# Mutations in an antibody Fv against a Bacilli glutaredoxin domain-containing protein

The binder covers a surface of helices and loops on a glutaredoxin domain-containing protein from Bacilli. The helices present acidic side chains among hydrophobic ones, while the neighboring loops add a cysteine and a mix of charged and nonpolar groups.

Target sequence: MTQTNQEANIILWAKDGCHYCQEIKDFFQEKELAYQVIDVTQQDNFRDILFAKYGIRYVPVVEVAPAGSQTYQGITDLGLEHVINGLRQAEIGV

Starting Fv: VH: QVQLKESGPGLVAPSQSLSITCTVSGFPLAISIINWVRQPPGKGLEWLGMILFRGRTDYNSALKSRLSISKDNSKSQVFLKMNSLHTDDTARYYCARIYNGALAYWGQGTTLTVSS VL: DIQMTQSPASLSASVGETVTITCRASGNDTGLVAWYQQKQGKSPQLLVYYASKLADGVPSRFSGSGSGTQYSLKINSLQPEDFGSYYCQHLGTDVPTFGGGTKLEIK

Predicted structure:
């Protein structure tokens, strides 16, 4: 059964040369999760947005909106276990 | 209970190779980042390299031609190999796990002496 | 790579005093700064991560602060068990680097 569910949305804030960012991209691709990338490489204004939202300027940051929601949860702790936990809390099976 | 434990040869002659094993438990190695750090006697901490959860590695640029880090997730082990040892490589060698952007969990370390 | 210049290299203080150790980063990238304590003959132990968050079990007399290029570890009301060495580390998305260390001696 193919379910093209538009309810959950995943955003990855990333930059070039970021090993942690690439490991998360590989994980999303392995799990066949659709996601959008916000590239902060030479975009200090995007880092200002992260700081305004979360008080941080580092990447990766993963944001997820559960199905039926326009409210994003930010996953700002570094580590794949935090990404997995955040996705599960948004009811995304991983 | 997160644990890391290093084991190595203790004493090695110059020009030989080092192999140190970090055996881990209490966390899933397959999704973890492990670092290697050494400390010569009476000196500070020196970062050697890391292996990311999907196997990508990065190394201290001054040492990278002599270093290799690998792991075996099924055995819960991470390996440090260093070639062409010098007496300057005498140090205590640690493995440590990144958690929340810092080295939150350290092994007890194992001492390597490089001497004729 | 971000280099961390740590000062002072050594410090003597009495029990009950307040001390501050500083690190200057060579560039302003991430704010991923950690502080470690190492007692003689022991492994390093994490004190502070994300520049200012205390690791579990660390006494509240320790505090970290800073942003950009300047970071500090403060120890209020120094205790005898605080004797040892302290290291900062930048843990950016690039190669991690340690500060040179501070040896804290308790009088």
């Amino acid at each position: 059964m193919t379910q093209t569910n538009q309810e959950a949305n995943i955003i990855l804030w990333a930059k070039d040369g970021c090993h942690y960012c690439q490991e998360i991209k590989d994980f999303f691709q392995e799990k066949e999760l659709a996601y959008q990338v916000i590239d902060v490489t030479q975009q200090d204004n995007f880092r200002d947005i992260l700081f305004a939202k979360y008080g941080i300027r580092y990447v990766p940051v993963v944001e997820v909106a559960p199905a039926g929601s326009q409210t994003y949860q930010g996953i700002t702790d570094l580590g794949l276990e935090h990404v997995i936990n955040g996705l599960r809390q948004a009811e995304i099976g991983v | 209970q997160v644990q890391l434990k290093e084991s190595g040869p203790g004493l090695v002659a110059p020009s030989q190779s080092l192999s140190i094993t970090c055996t881990v438990s209490g966390f899933p190695l397959a999704i973890s980042i492990i670092n290697w750090v050494r400390q010569p006697p009476g000196k500070g901490l020196e970062w050697l390299g890391m292996i990311l959860f999907r196997g990508r590695t990065d190394y201290n640029s001054a040492l990278k031609s002599r270093l290799s880090i690998s792991k075996d997730n099924s055995k819960s082990q991470v390996f440090l190999k260093m070639n062409s040892l010098h007496t300057d490589d005498t140090a205590r060698y640690y493995c440590a796990r990144i958690y929340n952007g810092a080295l939150a969990y350290w092994g007890q370390g194992t001492t390597l002496t490089v001497s004729s | 790579d971000i280099q961390m210049t740590q000062s002072p290299a050594s410090l003597s203080a009495s029990v009950g005093e307040t001390v501050t150790i500083t690190c200057r980063a060579s560039g302003n990238d991430t704010g991923l700064v950690a502080w470690y304590q190492q007692k003689q003959g022991k492994s390093p132990q994490l004190l502070v991560y994300y520049a200012s968050k205390l690791a579990d079990g660390v006494p509240s007399r320790f505090s970290g602060s800073g942003s950009g290029t300047q970071y500090s570890l403060k120890i209020n009301s120094l205790q005898p068990e605080d004797f040892g060495s302290y290291y900062c580390q930048h843990l950016g998305t690039d190669v991690p680097t340690f500060g040179g260390g501070t040896k804290l001696e308790i009088k």

All structures and binding changes are computed by a model, not measured. Numbering is sequential along each chain. Binder residues are marked heavy or light, and unmarked residues belong to the target. Each round mutates the parent sequence, the best design so far.

## Light T30V

Light T30, in CDR-L1, only grazes R57 and Y58. Modeled as valine, it appears to leave binding essentially unaffected. The valine finds no lasting contact, probably because it reaches no farther than threonine, and it is not kept.

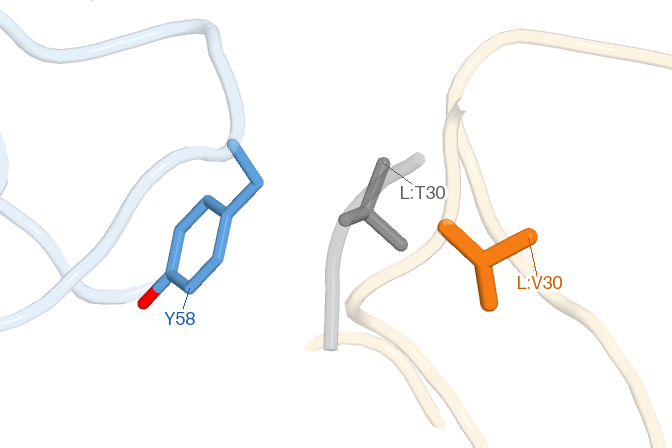
Light T30V is shown near Y58, with the old side chain gray, the new one orange and the target blue. Here and below, any dashes link polar atoms that lie close in one sampled model; the text follows the consensus of the predictions, so the two can differ.

## Heavy R54W, heavy I98V and light G92Y

Heavy R54 lies against D26 and forms a salt bridge with E30, while heavy I98 and light G92 skim Y20. Applied together, the mutations are predicted to be neutral, and the parent stands. Heavy W54 meets E23, F27 and E30, and light Y92 reaches C18 and V59. These gains may offset the lost salt bridge.

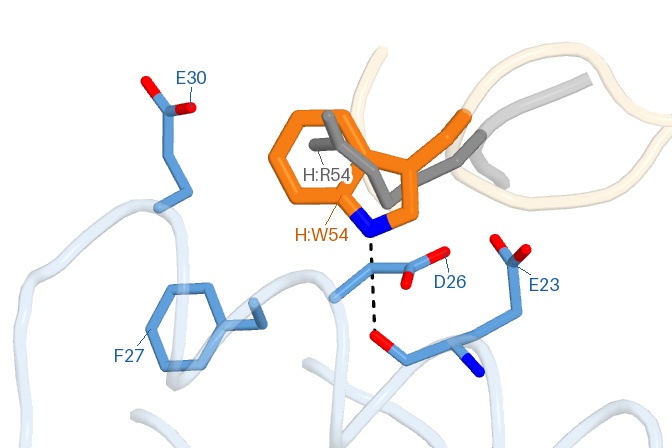
Heavy R54W is shown with E23, D26, F27 and E30.

## Light T30D and light P96S

Light T30 sits at the edge of R57 and Y58, and light P96 has no stable target contact. For this pair, the model expects binding to rise sharply, and both mutations enter the parent sequence. Light D30 forms a salt bridge with R47 and rests against Y58, while light S96 stays off the target. A polar group that reaches this basic patch plausibly helps, although the serine could contribute by reshaping CDR-L3.

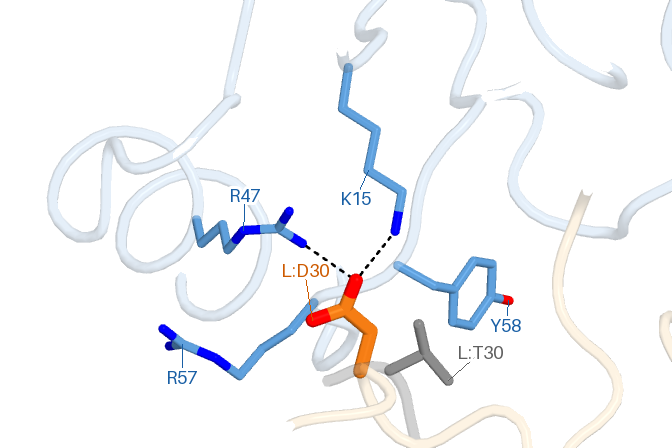
Light T30D is shown with K15, R47, R57 and Y58.

## Heavy R97I

Heavy R97, in CDR-H3, forms a salt bridge with E81. Swapped into the parent sequence, isoleucine severely impairs predicted binding and is dropped. It makes no persistent target contact, and heavy I31 loses I84. The charge pair likely anchors the heavy chain on this helix, which a short nonpolar side chain cannot do.

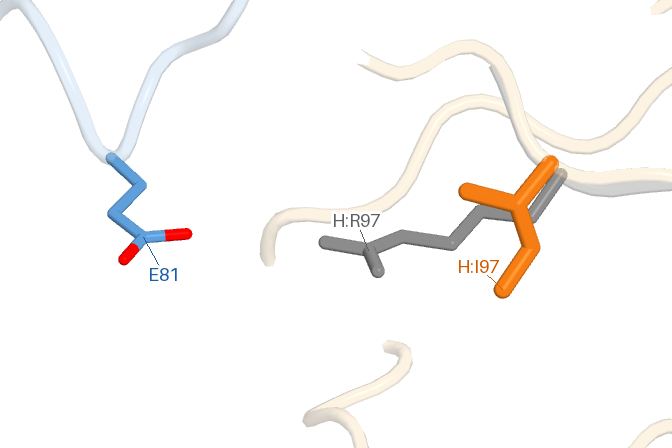
Heavy R97I is shown with E81.

## Heavy D58Q, light D30W and light L32H

Heavy D58 hydrogen-bonds to H19, light D30 engages R47 and Y58, and light L32 lies against Y58 and L78. The prediction is that these mutations weaken binding, so none is kept. Heavy Q58 preserves the hydrogen bond, but light W30 meets R47 and R57 without a salt bridge, and light H32 gives up L78. The light-chain losses may explain the decline, though neither is isolated.

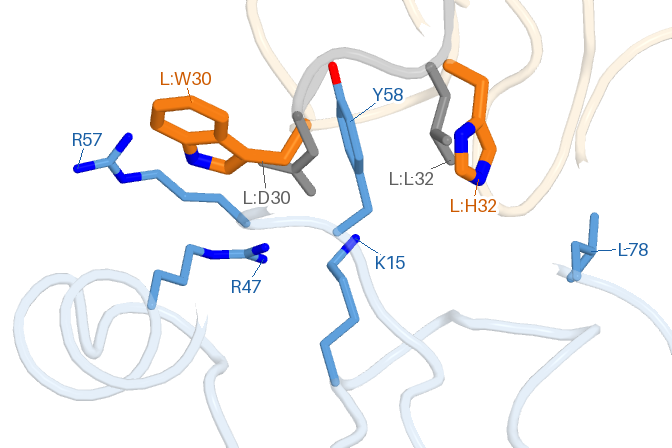
Light D30W and L32H are shown with K15, R47, R57, Y58 and L78.

## Light T93Y

Light T93, in CDR-L3, touches C18 and Y20 in the current parent. The modeled tyrosine appears to enhance binding and is carried forward. It lies across K15, C18 and V59 and hydrogen-bonds to the V59 backbone, while its own backbone bonds to that of H19. A ring with a polar tip seems well suited to spanning these target loops.

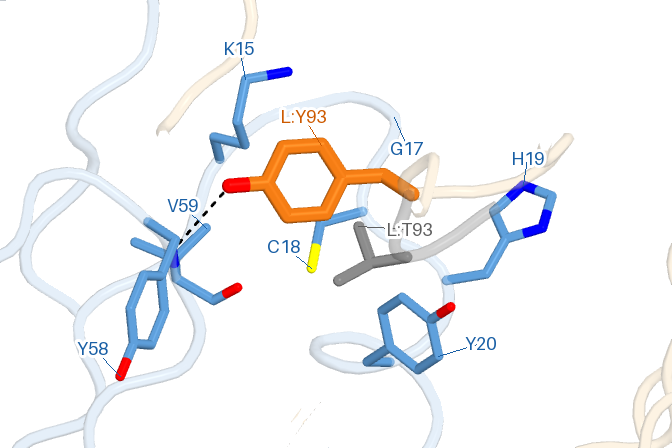
Light T93Y is shown with K15, C18, H19, Y20 and V59.

## Heavy D58Y

Heavy D58, in CDR-H2, rests against H19 and hydrogen-bonds to it. Tyrosine here is predicted to be detrimental and is set aside. It touches H19 without the bond, and heavy M50 and heavy L52 both lose Y20. The bulky ring may disturb the fit of its neighbors.

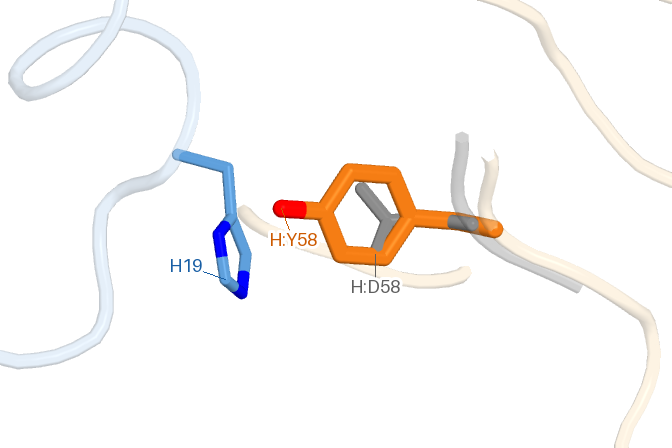
Heavy D58Y is shown with H19.

## Heavy I31Y and light Y93K

Heavy I31 covers L80, E81 and I84, and light Y93 spans K15, C18 and V59. For these mutations, the model expects binding to fall steeply, and the parent is retained. Heavy Y31 keeps its partners and adds backbone hydrogen bonds, whereas light K93 only brushes K15, H19 and Y20. Losing the ring and placing a positive charge near K15 is the likelier cause.

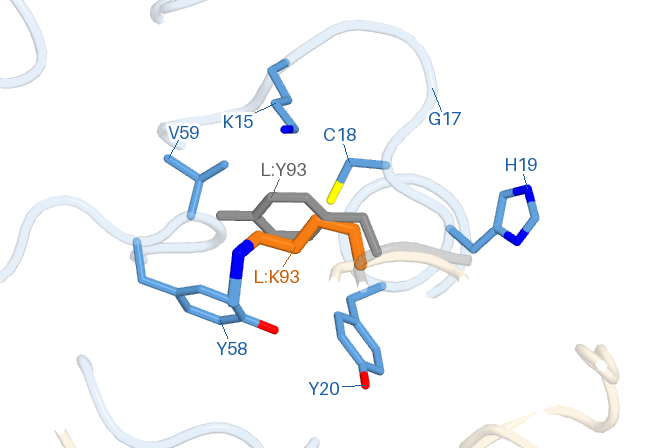
Light Y93K is shown with K15, C18, H19, Y20 and V59.

## Heavy I31F, I33T and R54V

Heavy I31 covers L80, E81 and I84, heavy I33 touches Y20, and heavy R54 runs along E23, D26 and F27 to pair with E30. Introduced together, the mutations greatly impair predicted binding and are discarded. Heavy F31 retains only L80, while heavy T33 and heavy V54 merely graze E23. Contact thins at every mutated site, so the cost may be shared.

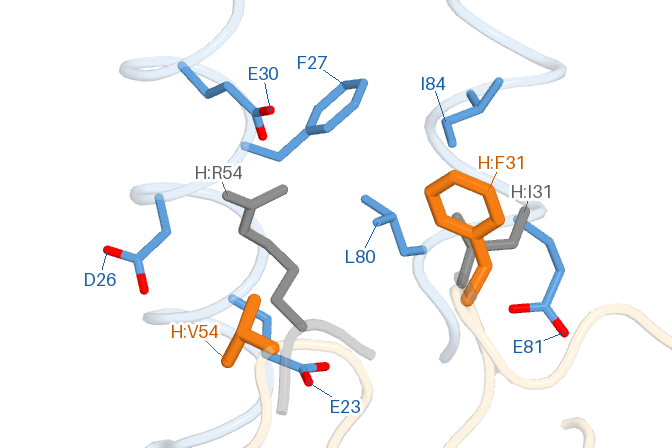
Heavy R54V and I31F are shown with E23, D26, F27, E30, L80, E81 and I84.

## Light D30T, V33L and Y93S

Light D30 engages R47, R57 and Y58, light V33 has no regular partner, and light Y93 spans K15, C18 and V59. This combination is expected to weaken binding greatly and is not adopted. Light T30 loses the salt bridge, and light L33 stays off the target. Light S93 hydrogen-bonds to K15 and touches C18 but misses V59. Loosening both light-chain loops at once probably accounts for the drop.

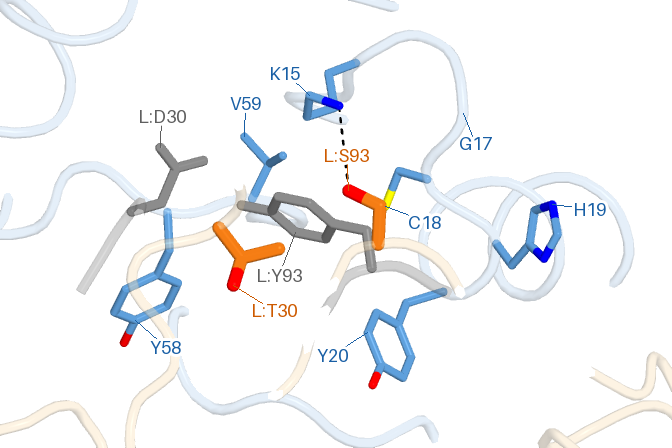
Light Y93S and D30T are shown with K15, C18, H19, Y58 and V59.

## Heavy F53Y, N100R and A102G

Heavy F53 lies against E23, I24 and L80. Heavy N100 touches D77 and hydrogen-bonds to H82, and heavy A102 has no stable contact. Modeled together, the mutations appear to enhance binding, and all join the parent sequence.

Heavy Y53 contacts E23, D26, F27 and L80 and hydrogen-bonds to E30. Heavy R100 trades the H82 bond for a salt bridge with D77, and heavy G102 remains out of contact. A hydroxyl and a positive charge plausibly suit this acidic surface, but their contributions are not separated from each other or from the glycine's.

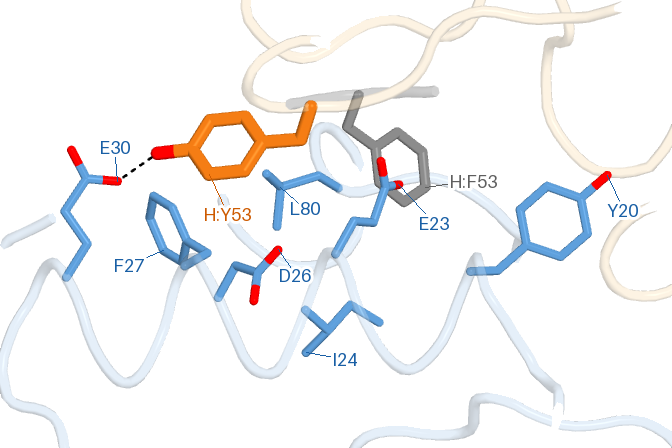
Heavy F53Y is shown with E23, I24, D26, F27, E30 and L80.

## Heavy D58G and light Y50F

Heavy D58 bonds to H19, while light Y50 lies against Y58 and L78 and hydrogen-bonds to D77 and the L78 backbone. The pair of mutations is predicted to be neutral and is not kept. Both new residues make only glancing contact, but heavy M50 and the heavy T57 backbone pick up H19, and heavy I98 reaches L78, which may compensate.

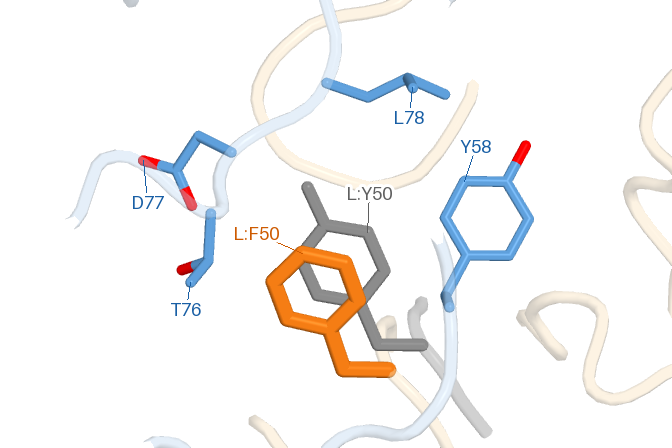
Light Y50F is shown with Y58, T76, D77 and L78.

## Heavy R54K, light L32I and light L91I

Heavy R54 pairs with E30, light L32 contacts Y58 and L78, and light L91 skims Y20 and L78. For these mutations, the model expects binding to hold, leaving the parent in place. Heavy K54 and light I32 keep the same partners, and light I91 settles against Y20. Conserving charge and hydrophobic character seems sufficient here.

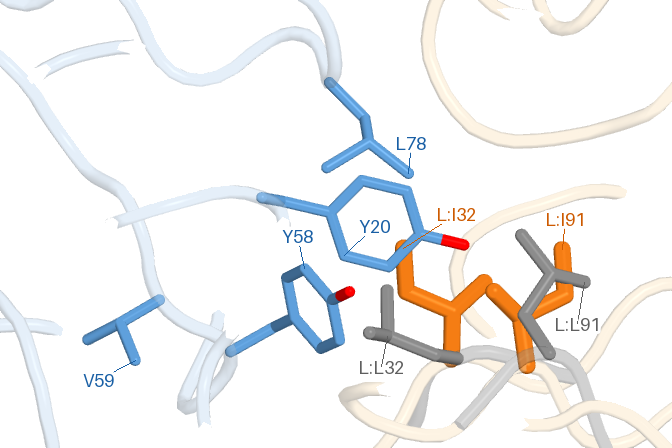
Light L32I and L91I are shown with Y20, Y58, V59 and L78.

## Heavy R56Y and light A55E

Heavy R56 touches Q22 and forms a salt bridge with D26, while light A55 has no lasting contact. Swapped into the parent sequence, the mutations scarcely alter predicted binding and are not retained. Light E55 finds no partner, and heavy Y56 hydrogen-bonds to D26, suggesting that the salt bridge is dispensable.

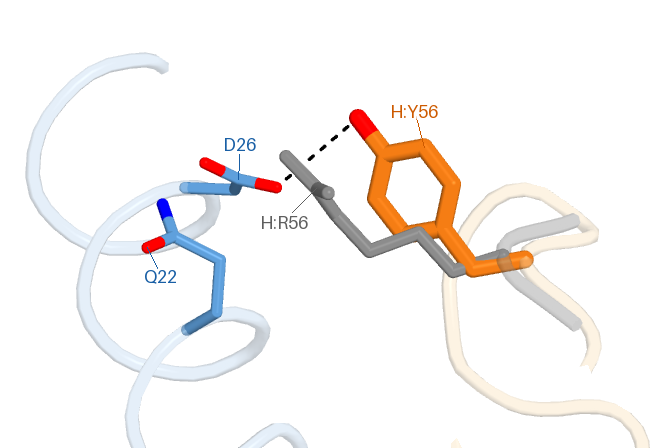
Heavy R56Y is shown with Q22 and D26.

## Heavy R56Y

This round replaces only heavy R56, the partner of Q22 and D26. The prediction is that binding stays about the same, so the parent is unchanged. Here the tyrosine hardly reaches D26, which implies that close contact with that residue adds little at this position.

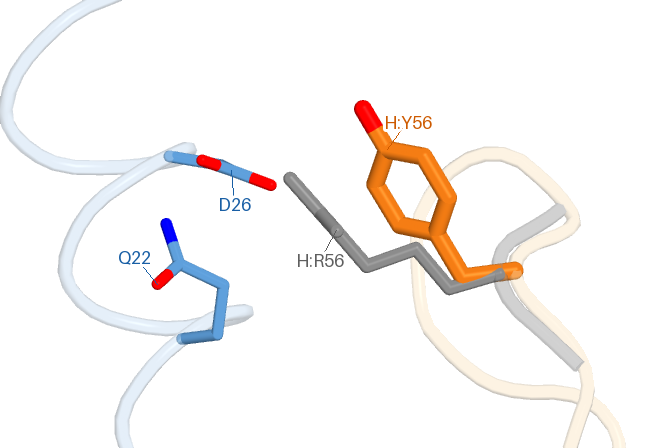
Heavy R56Y is drawn beside Q22 and D26.

## Light D30N and A55E

Light D30 pairs with R47 and touches R57 and Y58, while light A55 lies off the target. As modeled, the mutations appear to leave binding unaffected, and neither is kept. Light N30 still contacts R47 and R57 without a salt bridge, and light E55 remains unengaged. Shape and polarity at light position 30 may therefore matter more than charge.

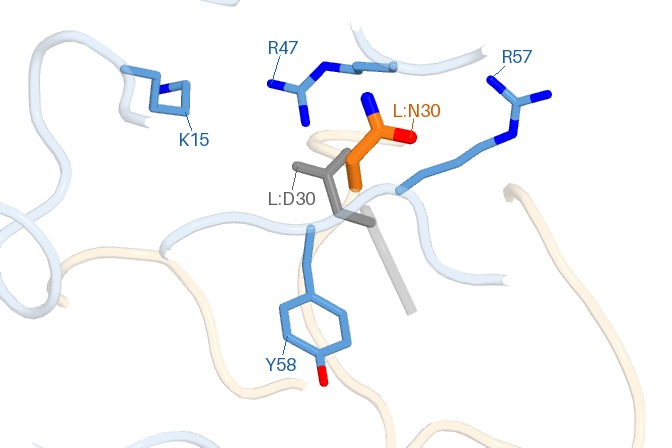
Light D30N is shown with K15, R47, R57 and Y58.

## Heavy R56H and light Y93M

Heavy R56 engages Q22 and D26, and light Y93 spans K15, C18 and V59. Applied together, the mutations are predicted to be detrimental and are dropped. Heavy H56 bonds to H19 instead, while light M93 touches K15, G17 and C18 but loses V59. Since heavy R56 has tolerated one replacement, the missing light-chain tyrosine is the more probable cause.

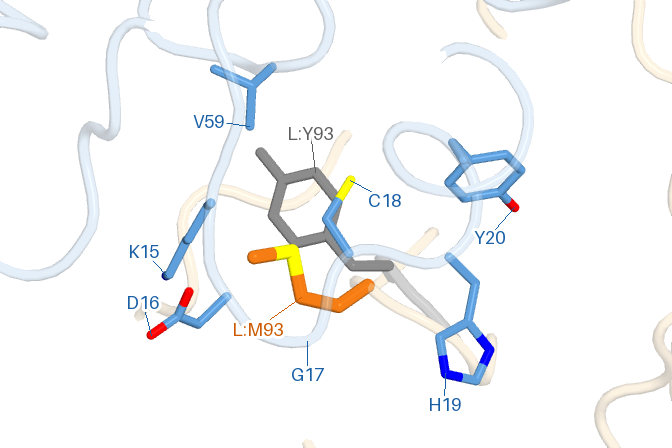
Light Y93M is shown with K15, G17, C18, H19 and V59.

## Heavy I31Y and light L91W

Heavy I31 covers L80, E81 and I84, and light L91 lightly touches Y20 and L78. For this pair, the model expects binding to hold, and the parent stands. Heavy Y31 keeps its partners and adds F27, while light W91 only grazes Y20. This tolerance of heavy Y31 supports the inference that light Y93K drives the loss when those two are combined.

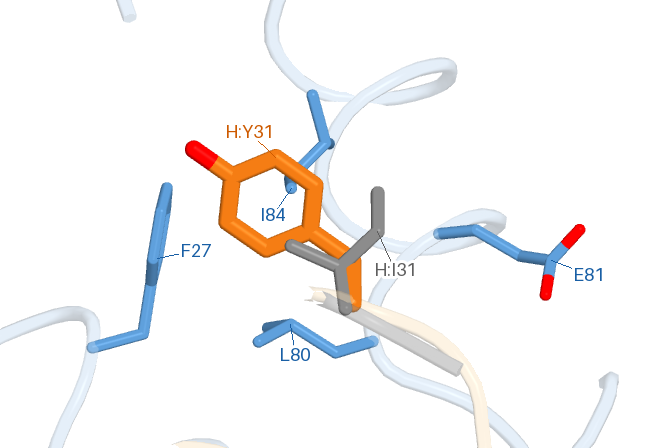
Heavy I31Y is shown with F27, L80, E81 and I84.

## Heavy F53Y, N100R and A102G with light T30D, T93Y and P96S

The best design carries these six mutations. It is predicted to bind far better than the starting Fv, and its interface is modeled with confidence.

Final Fv: VH: QVQLKESGPGLVAPSQSLSITCTVSGFPLAISIINWVRQPPGKGLEWLGMILYRGRTDYNSALKSRLSISKDNSKSQVFLKMNSLHTDDTARYYCARIYRGGLAYWGQGTTLTVSS VL: DIQMTQSPASLSASVGETVTITCRASGNDDGLVAWYQQKQGKSPQLLVYYASKLADGVPSRFSGSGSGTQYSLKINSLQPEDFGSYYCQHLGYDVSTFGGGTKLEIK

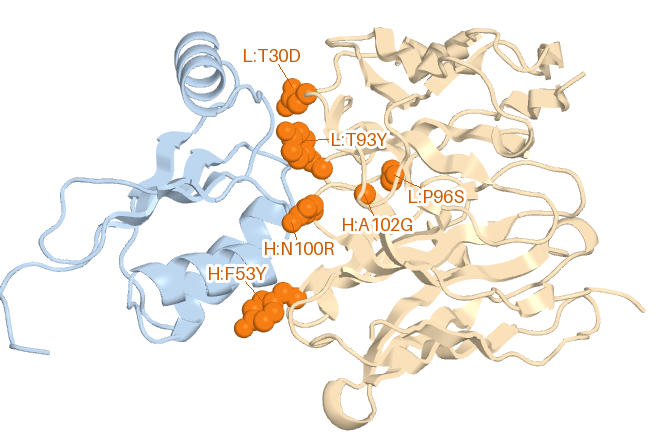
The whole final complex shows the target in pale blue, the binder in pale orange and the mutated side chains as orange spheres.

On the heavy chain, the predictions favor positive charges and hydrogen-bond donors facing the target's acidic residues. Heavy R97 against E81 has the clearest support. Heavy Y53 near E30 and heavy R100 near D77 are favored as part of a group, and heavy position 54 appears to need enough length to reach E30. Hydrophobic residues at heavy positions 31 and 33 cover L80, I84 and Y20.

On the light chain, the predictions favor tyrosine at position 93 reaching V59, aspartate or asparagine at 30 beside R47, and leucine or isoleucine at 32 against Y58 and L78. They argue against removing the heavy R97 charge, placing a bulky ring at heavy position 58 and, on the evidence of combined mutations, replacing light Y93 or shortening several heavy-chain contact residues at once.